# Fitting a nanobody to a YolD-like protein

How do you cover a greasy patch that has a charge sitting in it? That was the problem posed by this site on a YolD-like protein from Bacilli, where hydrophobic side chains from helices, strands and loops lie among acidic ones. Burying hydrocarbon generally pays, but a carboxylate that loses its water needs new partners.

The target sequence: MRIRDRGKLKFMPAHFMPEHRALLRELARDALRQPKPLLDEYEILEMENRICYAMEYTYQVKITKWDDGFSYEEKGHVHFLDPIRKEVRMVTGDGSAIAIKFADIIAVEVVE

The starting nanobody (VHH): EVQLVESGGGLVQPGGSLTLSCAASGFTFSFSSMAWYRQAPGKKRELVAGIDFGGSIHYDDSVKGRFTISRDNAKNSVYLQMNSLRAEDTAVYYCAREGFLSAPRNAIVWGQGTLVTVSS

Structure prediction before any mutation:
């Protein structure tokens, strides 16, 4: 064990250590965190209709999902609504298969 | 226009049977979870049976073994076969659509209801 090297680490300013930089970035991100949007029943019905419409006519959708204070968009073709896992399964433009939990969906747009 | 139309209600003696039907229009039926609720006079509307769009079925304990829910996606219809009817089954029965993006057991579309009376 190299106790002298740990003593040198003891004298380093905390903001220069890698683990402190990661903590500071995480705190900054936490400050930008927003509450999840509230959706009424008509907004939910409209999102459902858009998903089903796009599946029927093979249009792309742009789905906005909520993840722990932030929103993210996914674009592609929905090919399956999974009632057991409660998720939309879709293929993005690059051919990747992804799943989005029903509960995380906050907006749907059809891309014609 | 989203619409649910129930039929099949009526007067029946205890121990009798009825089949309720619900015809749906205005939405993609095959991706909808469907349910039957009932409301007796002076009581709150309560879930009787549900069938999700994947085919999973659940029943209220008071009707298990007597009632059977089913769906026919080709006819956009959901059914409730009610056997061994009792006086306490007297109620207005409502067909309901439960959205796949809404919270569980939150019906968002309702029919007008069909009256079932079980009486001697």
């Amino acid at each position: 064990m190299r106790i002298r090297d740990r003593g040198k680490l003891k004298f380093m300013p905390a903001h220069f250590m890698p683990e402190h930089r990661a903590l500071l970035r995480e705190l900054a991100r936490d400050a930008l965190r927003q509450p999840k949007p509230l959706l009424d029943e008509y907004e939910i019905l409209e999102m459902e209709n858009r998903i089903c419409y796009a599946m029927e006519y093979t249009y792309q959708v742009k789905i906005t999902k909520w993840d722990d204070g932030f929103s993210y968009e996914e674009k592609g073709h929905v090919h399956f609504l999974d009632p057991i896992r409660k998720e939309v399964r879709m293929v993005t433009g690059d051919g990747s298969a992804i799943a989005i939990k029903f509960a995380d969906i906050i907006a749907v747009e059809v891309v014609e | 226009e989203v619409q649910l139309v129930e039929s099949g209600g009526g007067l029946v003696q205890p121990g009798g049977s009825l089949t309720l039907s619900c015809a749906a229009s205005g939405f993609t039926f095959s991706f909808s979870s469907m349910a039957w609720y009932r409301q007796a006079p002076g009581k709150k509307r309560e879930l009787v049976a549900g069938i999700d769009f994947g085919g999973s079925i659940h029943y209220d304990d008071s009707v298990k073994g007597r009632f059977t829910i089913s769906r026919d996606n080709a006819k956009n219809s959901v059914y409730l076969q009610m056997n061994s009817l009792r006086a306490e089954d007297t109620a207005v029965y409502y067909c309901a659509r439960e959205g796949f993006l809404s919270a569980p057991r939150n019906a968002i579309v309702w029919g007008q209801g069909t009256l079932v009376t079980v009486s001697s």

All structures and binding effects here were computed, and would need testing by experiment. Residues are numbered sequentially along each chain, not by an antibody scheme. A script made each candidate from the best design so far, which we will call the incumbent, and each was judged against that incumbent. Substitutions were always in the nanobody.

## Phe31Tyr and Phe53Asn

The first candidate combined Phe31Tyr and Phe53Asn, and its predicted affinity was lower. In CDR2, Phe53 had rested against the target's Leu81, Pro83 and Phe102, whereas the small, polar asparagine only grazed Leu81. In CDR1, Tyr31 stayed on target Cys52 but exchanged Leu81 for Met55 and Glu56. Uncovering hydrophobic surface was a plausible cost, though the two effects could not be separated.

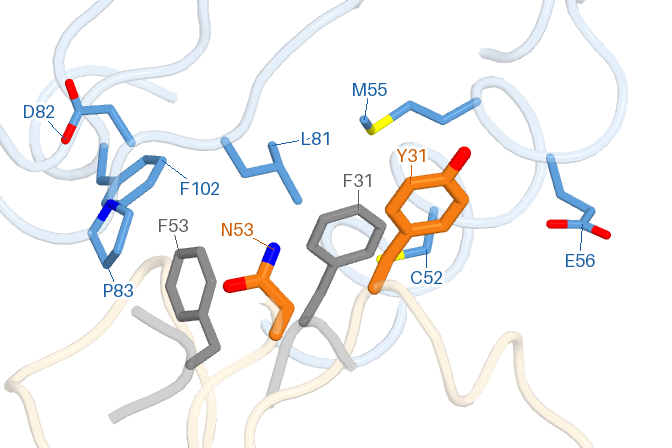
Phe31Tyr and Phe53Asn, with old side chains in gray, new ones in orange, and target residues including Cys52, Leu81, Pro83 and Phe102 in blue. Here and below, any dashes link polar atoms that lie close in one sampled model; the text goes by what most predictions agree on, which may be fewer bonds.

## Phe31Ile and Leu101Tyr

Phe31Ile with Leu101Tyr was strongly disfavored by the calculation. Phe31 had covered the target's Cys52 and Leu81, while Leu101 in CDR3 had nestled among target Met47, Glu48 and Phe102, its backbone hydrogen bonded to Glu48. With both side chains reshaped, no reliable complex emerged.

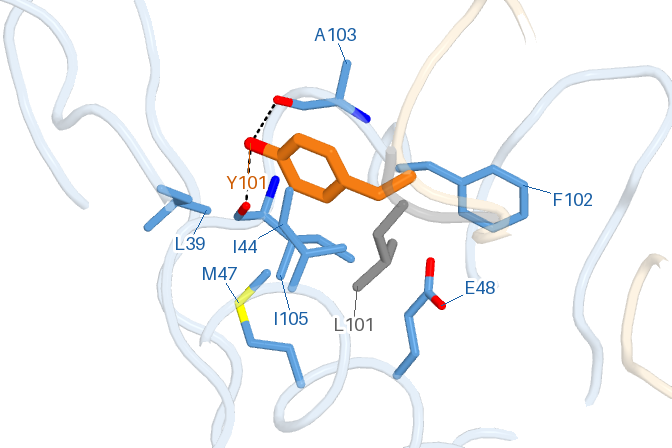
Leu101Tyr near target Met47, Glu48 and Phe102.

## Leu101Tyr

Leu101Tyr alone greatly reduced predicted binding. Again the nanobody could not be placed with confidence, so this substitution was enough without any change at position 31. The surface around target Met47 and Glu48 may suit a compact aliphatic group better than a long phenol.

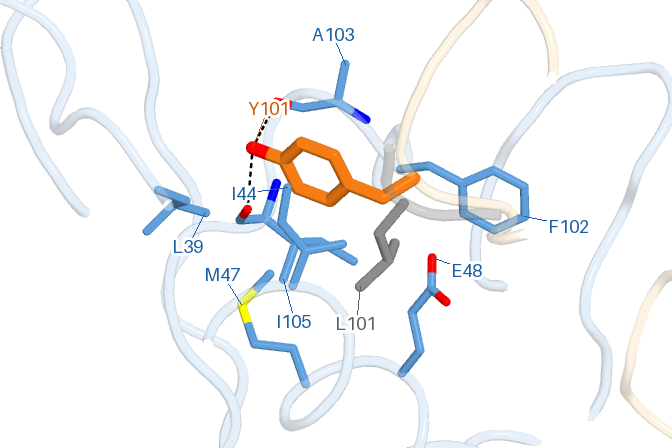
Leu101Tyr with target residues including Leu39, Ile44, Glu48 and Ile105.

## Gly54Ile and Gly99Lys

Gly54Ile and Gly99Lys together were predicted to impair binding severely. Gly54 in CDR2 had only brushed target Pro83, as had Gly99 in CDR3 target Glu48. You might expect a lysine to welcome that acid, yet no trustworthy arrangement was found. Glycine allows close approaches and unusual backbone angles, and either loop may have depended on that.

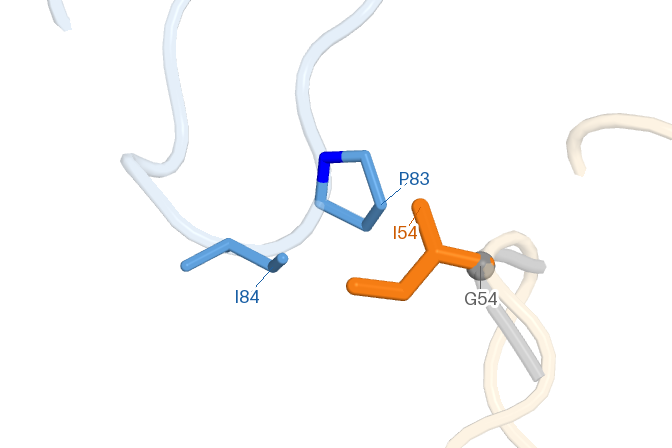
Gly54Ile beside target Pro83 and Ile84, with the variant laid onto the earlier design's pose.

## Thr28Leu and Phe100Met

With Thr28Leu and Phe100Met, predicted affinity was far lower. Thr28 in CDR1 had touched target Cys52. Phe100 in CDR3 had occupied the heart of the site, against the target's Glu48, Ile51, Cys52, Leu81 and Phe102. A flexible methionine may be a poor replacement for that broad ring, but with paired substitutions and no dependable structure, this remained an inference.

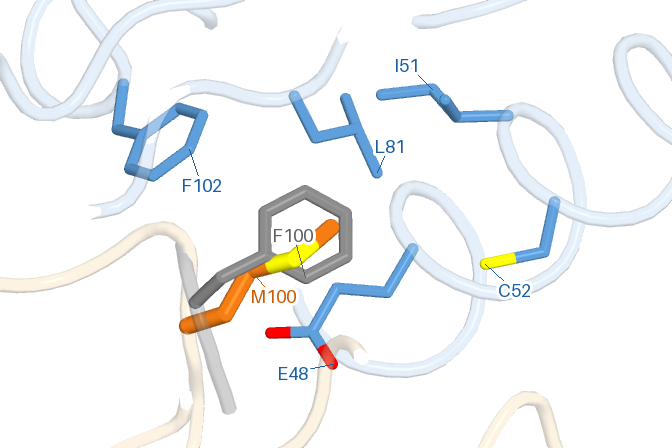
Phe100Met among target Glu48, Ile51, Cys52, Leu81 and Phe102.

## Thr28Ile

Thr28Ile by itself was predicted to be deleterious. Isoleucine kept the contact with target Cys52 and also reached Glu56. Setting hydrocarbon beside an acid while giving up a hydroxyl may have been a poor trade, although the contacts did not settle the cause.

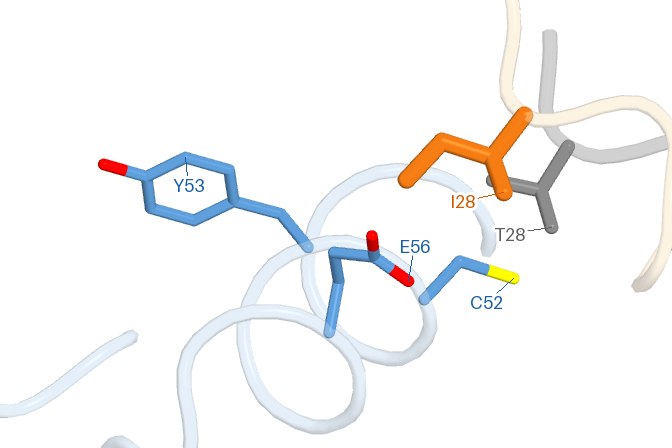
Thr28Ile near target Cys52, Tyr53 and Glu56.

## Phe53Trp and Leu101Tyr

Pairing Phe53Trp with Leu101Tyr reduced predicted binding. Trp53 retained the old ring's partners and hydrogen bonded to the backbone of target Leu81. Tyr101 spread onto target Leu39, Ile44, Ala103 and Ile105, bonding to the Ile105 backbone, so a tyrosine could fit here after all. But the nanobody's Phe100 lost target Cys52, suggesting that the larger rings disturbed the central packing. Notice that added contacts did not guarantee higher predicted affinity.

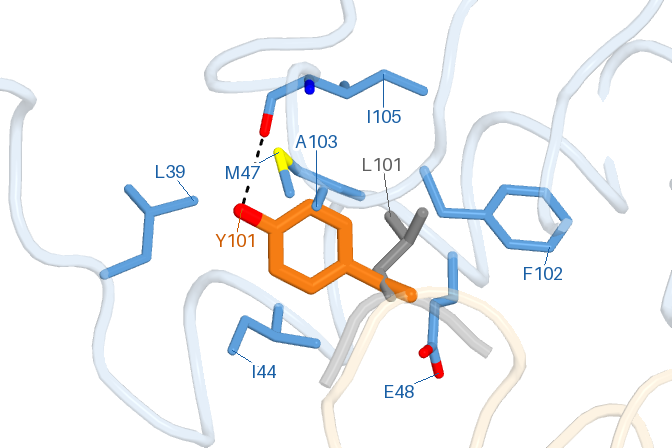
Leu101Tyr amid target residues including Leu39, Ile44, Ala103 and Ile105.

## Phe53Tyr and Leu101Ile

Phe53Tyr and Leu101Ile left predicted binding essentially unchanged. Tyr53 lay against target Phe80 and Leu81, bonding to the latter's backbone, but left Pro83 and Phe102. Ile101 exchanged target Phe102 for Ile44 and Ile105. Elsewhere, the nanobody's Arg97 traded its salt bridge to target Glu48 for a hydrogen bond to Asn49. Gains and losses apparently balanced, and the starting design remained the incumbent.

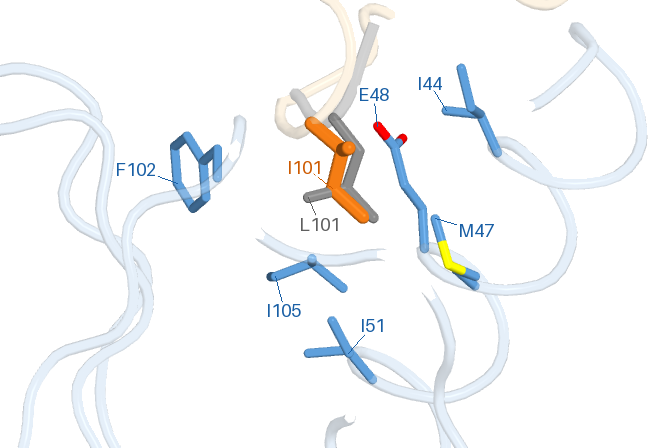
Leu101Ile with target residues including Ile44, Met47, Glu48 and Ile105.

## Arg97Ser and Phe100Tyr

Arg97Ser and Phe100Tyr, both in CDR3, were favored by the calculation, and this candidate became the incumbent. Ser97 gave up the salt bridge and made no lasting contact with the target. Tyr100 preserved the ring's packing and added a hydrogen bond to the backbone of target Glu48.

Now look at the neighbors. The backbone of the nanobody's Ser102 gained a hydrogen bond to target Glu48, its Leu101 reached target Ile105, and its framework Val2 met target Leu45. The loop may have settled more closely around the acid, though neither substitution could be credited alone.

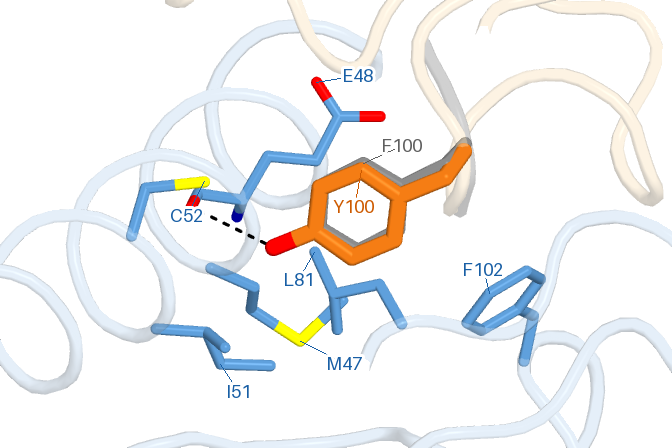
Phe100Tyr among target residues including Glu48, Ile51, Cys52 and Leu81.

## Tyr100Phe and Arg105Phe

For Tyr100Phe with Arg105Phe, predicted affinity was lower. Despite lying near the like charge of target Lys36, Arg105 in CDR3 had leaned on target Ile44 and Ala103 and hydrogen bonded to the target backbone at Phe102, Ala103 and Ile105. Phenylalanine has no side-chain donors, and it found no stable contact there. Position 100 lost its extra hydrogen bond, and the nanobody's Ser102 let go of target Glu48. Removing the arginine may have loosened the loop.

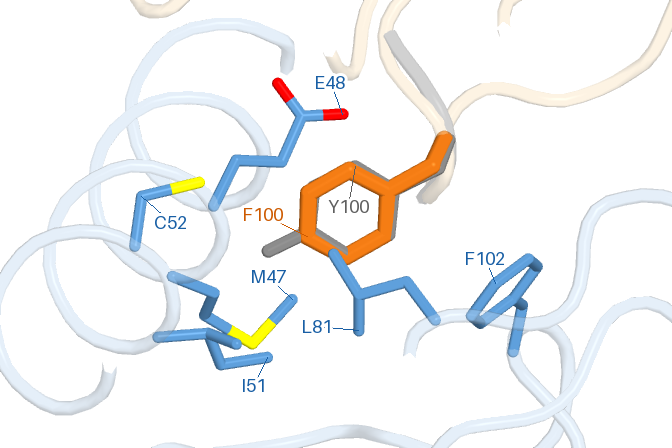
Tyr100Phe near target Met47, Glu48, Ile51 and Phe102.

## Phe31Tyr and Tyr100Phe

For Phe31Tyr with Tyr100Phe, predicted affinity was higher, and both were carried forward alongside Ser97. Tyr31 covered target Cys52 and Leu81 just as phenylalanine had, while Phe100 kept its packing and lost the bond to the target's Glu48 backbone. These contacts did not explain the gain. The outcome did suggest that the hydroxyl at position 100 was dispensable, pointing to Arg105Phe as the likelier liability in the previous candidate.

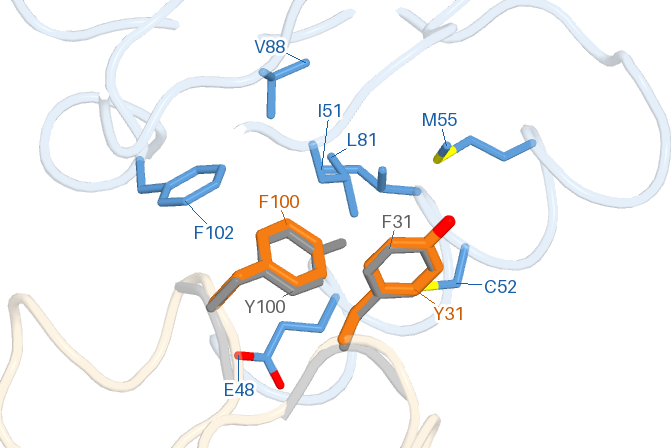
Tyr100Phe and Phe31Tyr with target residues including Glu48, Cys52, Met55 and Leu81.

## Thr28Ile and Phe53Asn

Thr28Ile plus Phe53Asn was predicted to be strongly deleterious. Ile28 still touched target Cys52, but Asn53 held none of the ring's contacts with target Leu81, Pro83 and Phe102. New contacts, from the nanobody's Gly26 to target Asn49 and its Ala107 to target Glu41, hinted that the binder had shifted.

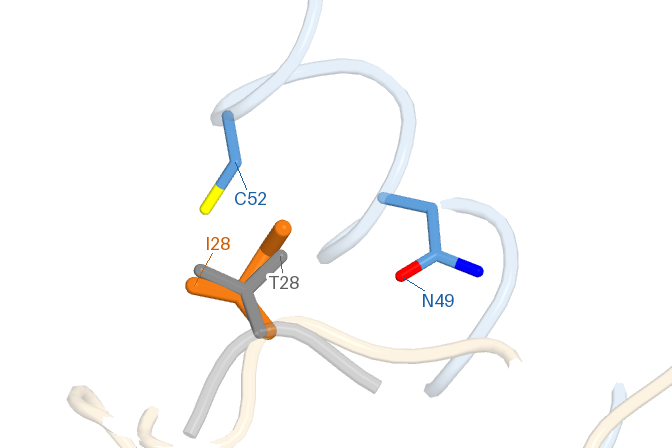
Thr28Ile beside target Asn49 and Cys52.

## Tyr31Asn and Pro104Ile

The calculation heavily disfavored Tyr31Asn with Pro104Ile. The contacts alone hardly accounted for so large an effect. Asn31 still met target Cys52 and Leu81, and Ile104 in CDR3 kept target Phe102 and Ala103 while adding Lys86, although the nanobody's Leu101 lost target Ile105. The cost may have lain in losing aromatic surface, losing proline's restraint on the loop, or both.

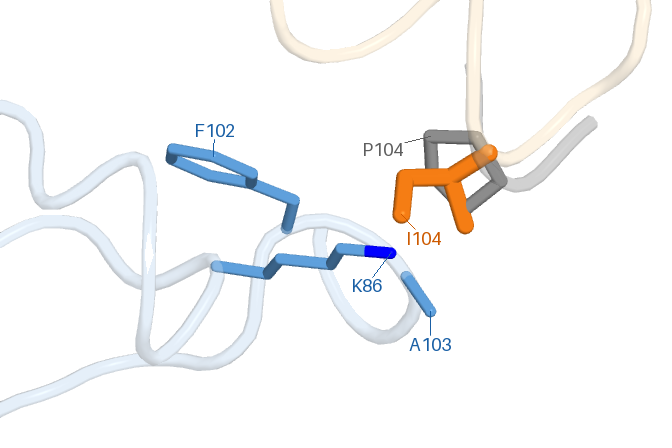
Pro104Ile near target Lys86, Phe102 and Ala103.

## Phe53Asn

On its own, Phe53Asn sharply lowered predicted affinity. Position 53 again lost its hold on target Leu81, Pro83 and Phe102, and fresh contacts from the nanobody's Gly26, Phe27 and Ala107 did not compensate. Here we had the isolated test that the earlier pairs lacked. A short amide apparently could not replace a ring on this hydrophobic patch.

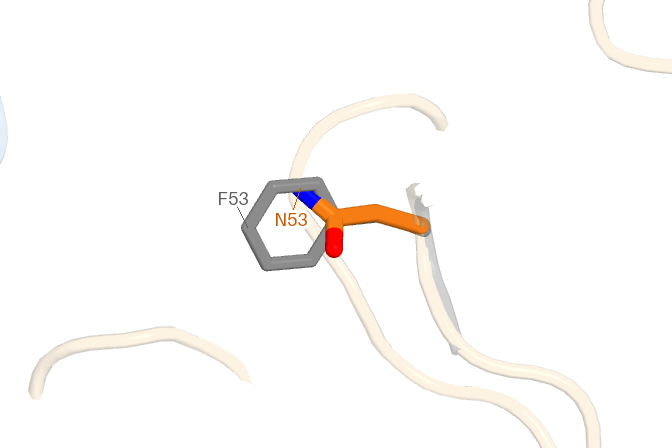
Phe53Asn, with the old binder laid onto the new pose and no target residue near enough to be drawn.

## Phe100Gln and Arg105Ile

Predicted binding was greatly reduced by Phe100Gln with Arg105Ile. No credible complex remained to inspect, but the chemistry suggested a double mismatch. Glutamine brought a polar group to where the ring had met target Ile51, Leu81 and Phe102, and isoleucine could not supply arginine's hydrogen bonds to the target backbone.

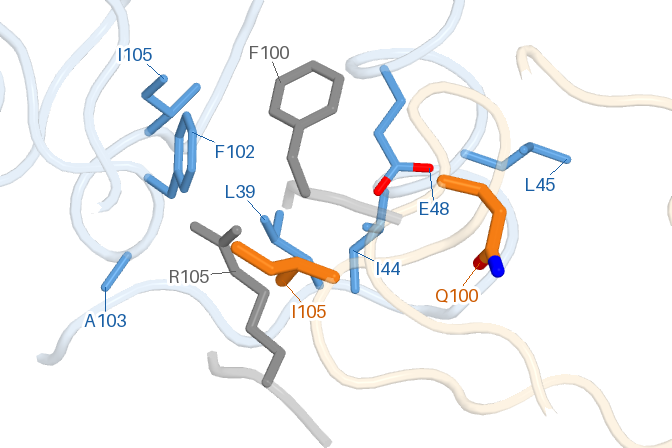
Arg105Ile and Phe100Gln near target Ile44, Glu48, Phe102 and Ala103, with the variant laid onto the earlier design's pose.

## Asp52Ile and Phe53Leu

The adjacent CDR2 substitutions Asp52Ile and Phe53Leu were predicted to impair binding greatly. Asp52 had skimmed target Pro83, and isoleucine made no persistent contact. Leu53 retained target Pro83 but lost Leu81 and Phe102. Hydrophobicity without a ring's reach may not suffice, though the change at position 52 could also have contributed.

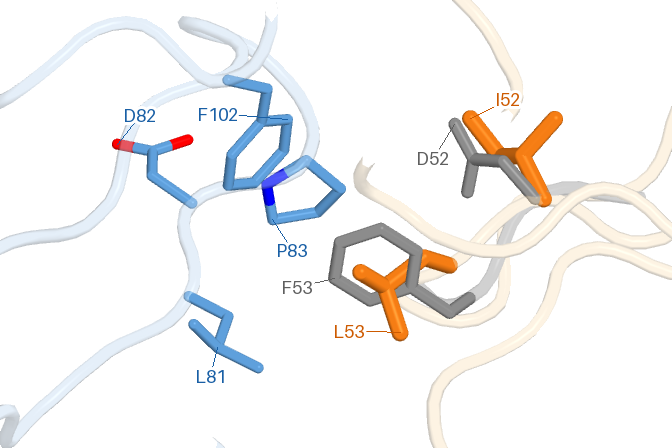
Phe53Leu and Asp52Ile beside target Leu81, Asp82, Pro83 and Phe102.

## Ser33Phe

Ser33Phe was predicted to improve binding, and it was kept. In CDR1, Ser33 had made no sustained contact with the target. Phenylalanine reached target Pro83, and the nanobody's Asp52 now settled against that residue too. Aromatic rings pair well with proline, so fuller coverage of Pro83 was the likely benefit.

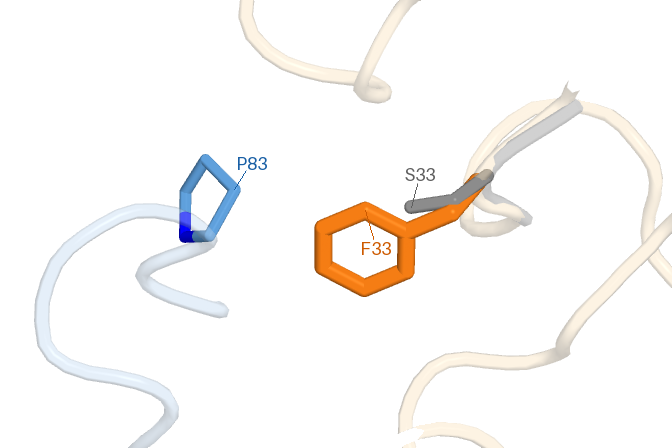
Ser33Phe beside target Pro83.

## The design with Phe31Tyr, Ser33Phe and Arg97Ser

That last candidate was the best overall, with a confidently modelled interface and predicted affinity far above that of the start. It carried Phe31Tyr, Ser33Phe and Arg97Ser, position 100 having returned to phenylalanine.

Its sequence: EVQLVESGGGLVQPGGSLTLSCAASGFTFSYSFMAWYRQAPGKKRELVAGIDFGGSIHYDDSVKGRFTISRDNAKNSVYLQMNSLRAEDTAVYYCASEGFLSAPRNAIVWGQGTLVTVSS

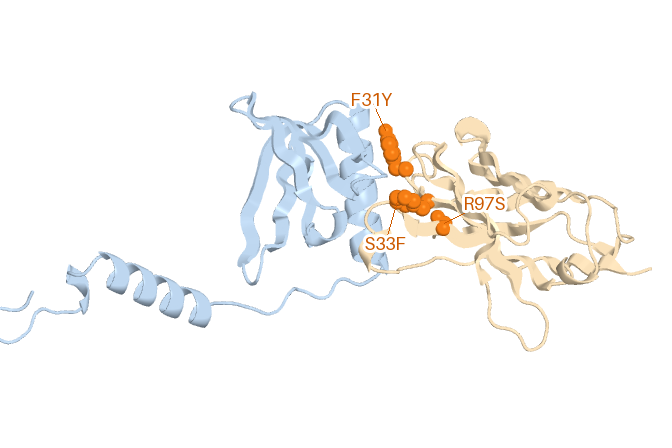
The whole final complex, with the target in pale blue, the nanobody in pale orange, and the side chains from Phe31Tyr, Ser33Phe and Arg97Ser as orange spheres.

So what did this target want? The predictions favored aromatic rings over its hydrophobic surface: phenylalanine or tyrosine at nanobody position 100 against target Ile51, Cys52, Leu81 and Phe102, a ring at 53 on target Leu81, another at 31 over target Cys52, and phenylalanine at 33 on target Pro83. Alongside these, the favored designs kept a compact aliphatic residue at 101, threonine at 28 and proline at 104.

As for the charge, target Glu48 was met by hydrogen bonds from the nanobody's backbone at positions 100 to 102 and from its Ser102 side chain, with no need for the original salt bridge. The nanobody's Arg105 supplied donors to the target's backbone.

The predictions argued against asparagine at 53, tyrosine at 101 and isoleucine at 28, each tested alone. Less directly, through paired substitutions, they cautioned against removing the rings at 31 and 100, replacing Pro104 or Arg105, or putting bulky side chains in place of Gly54 and Gly99.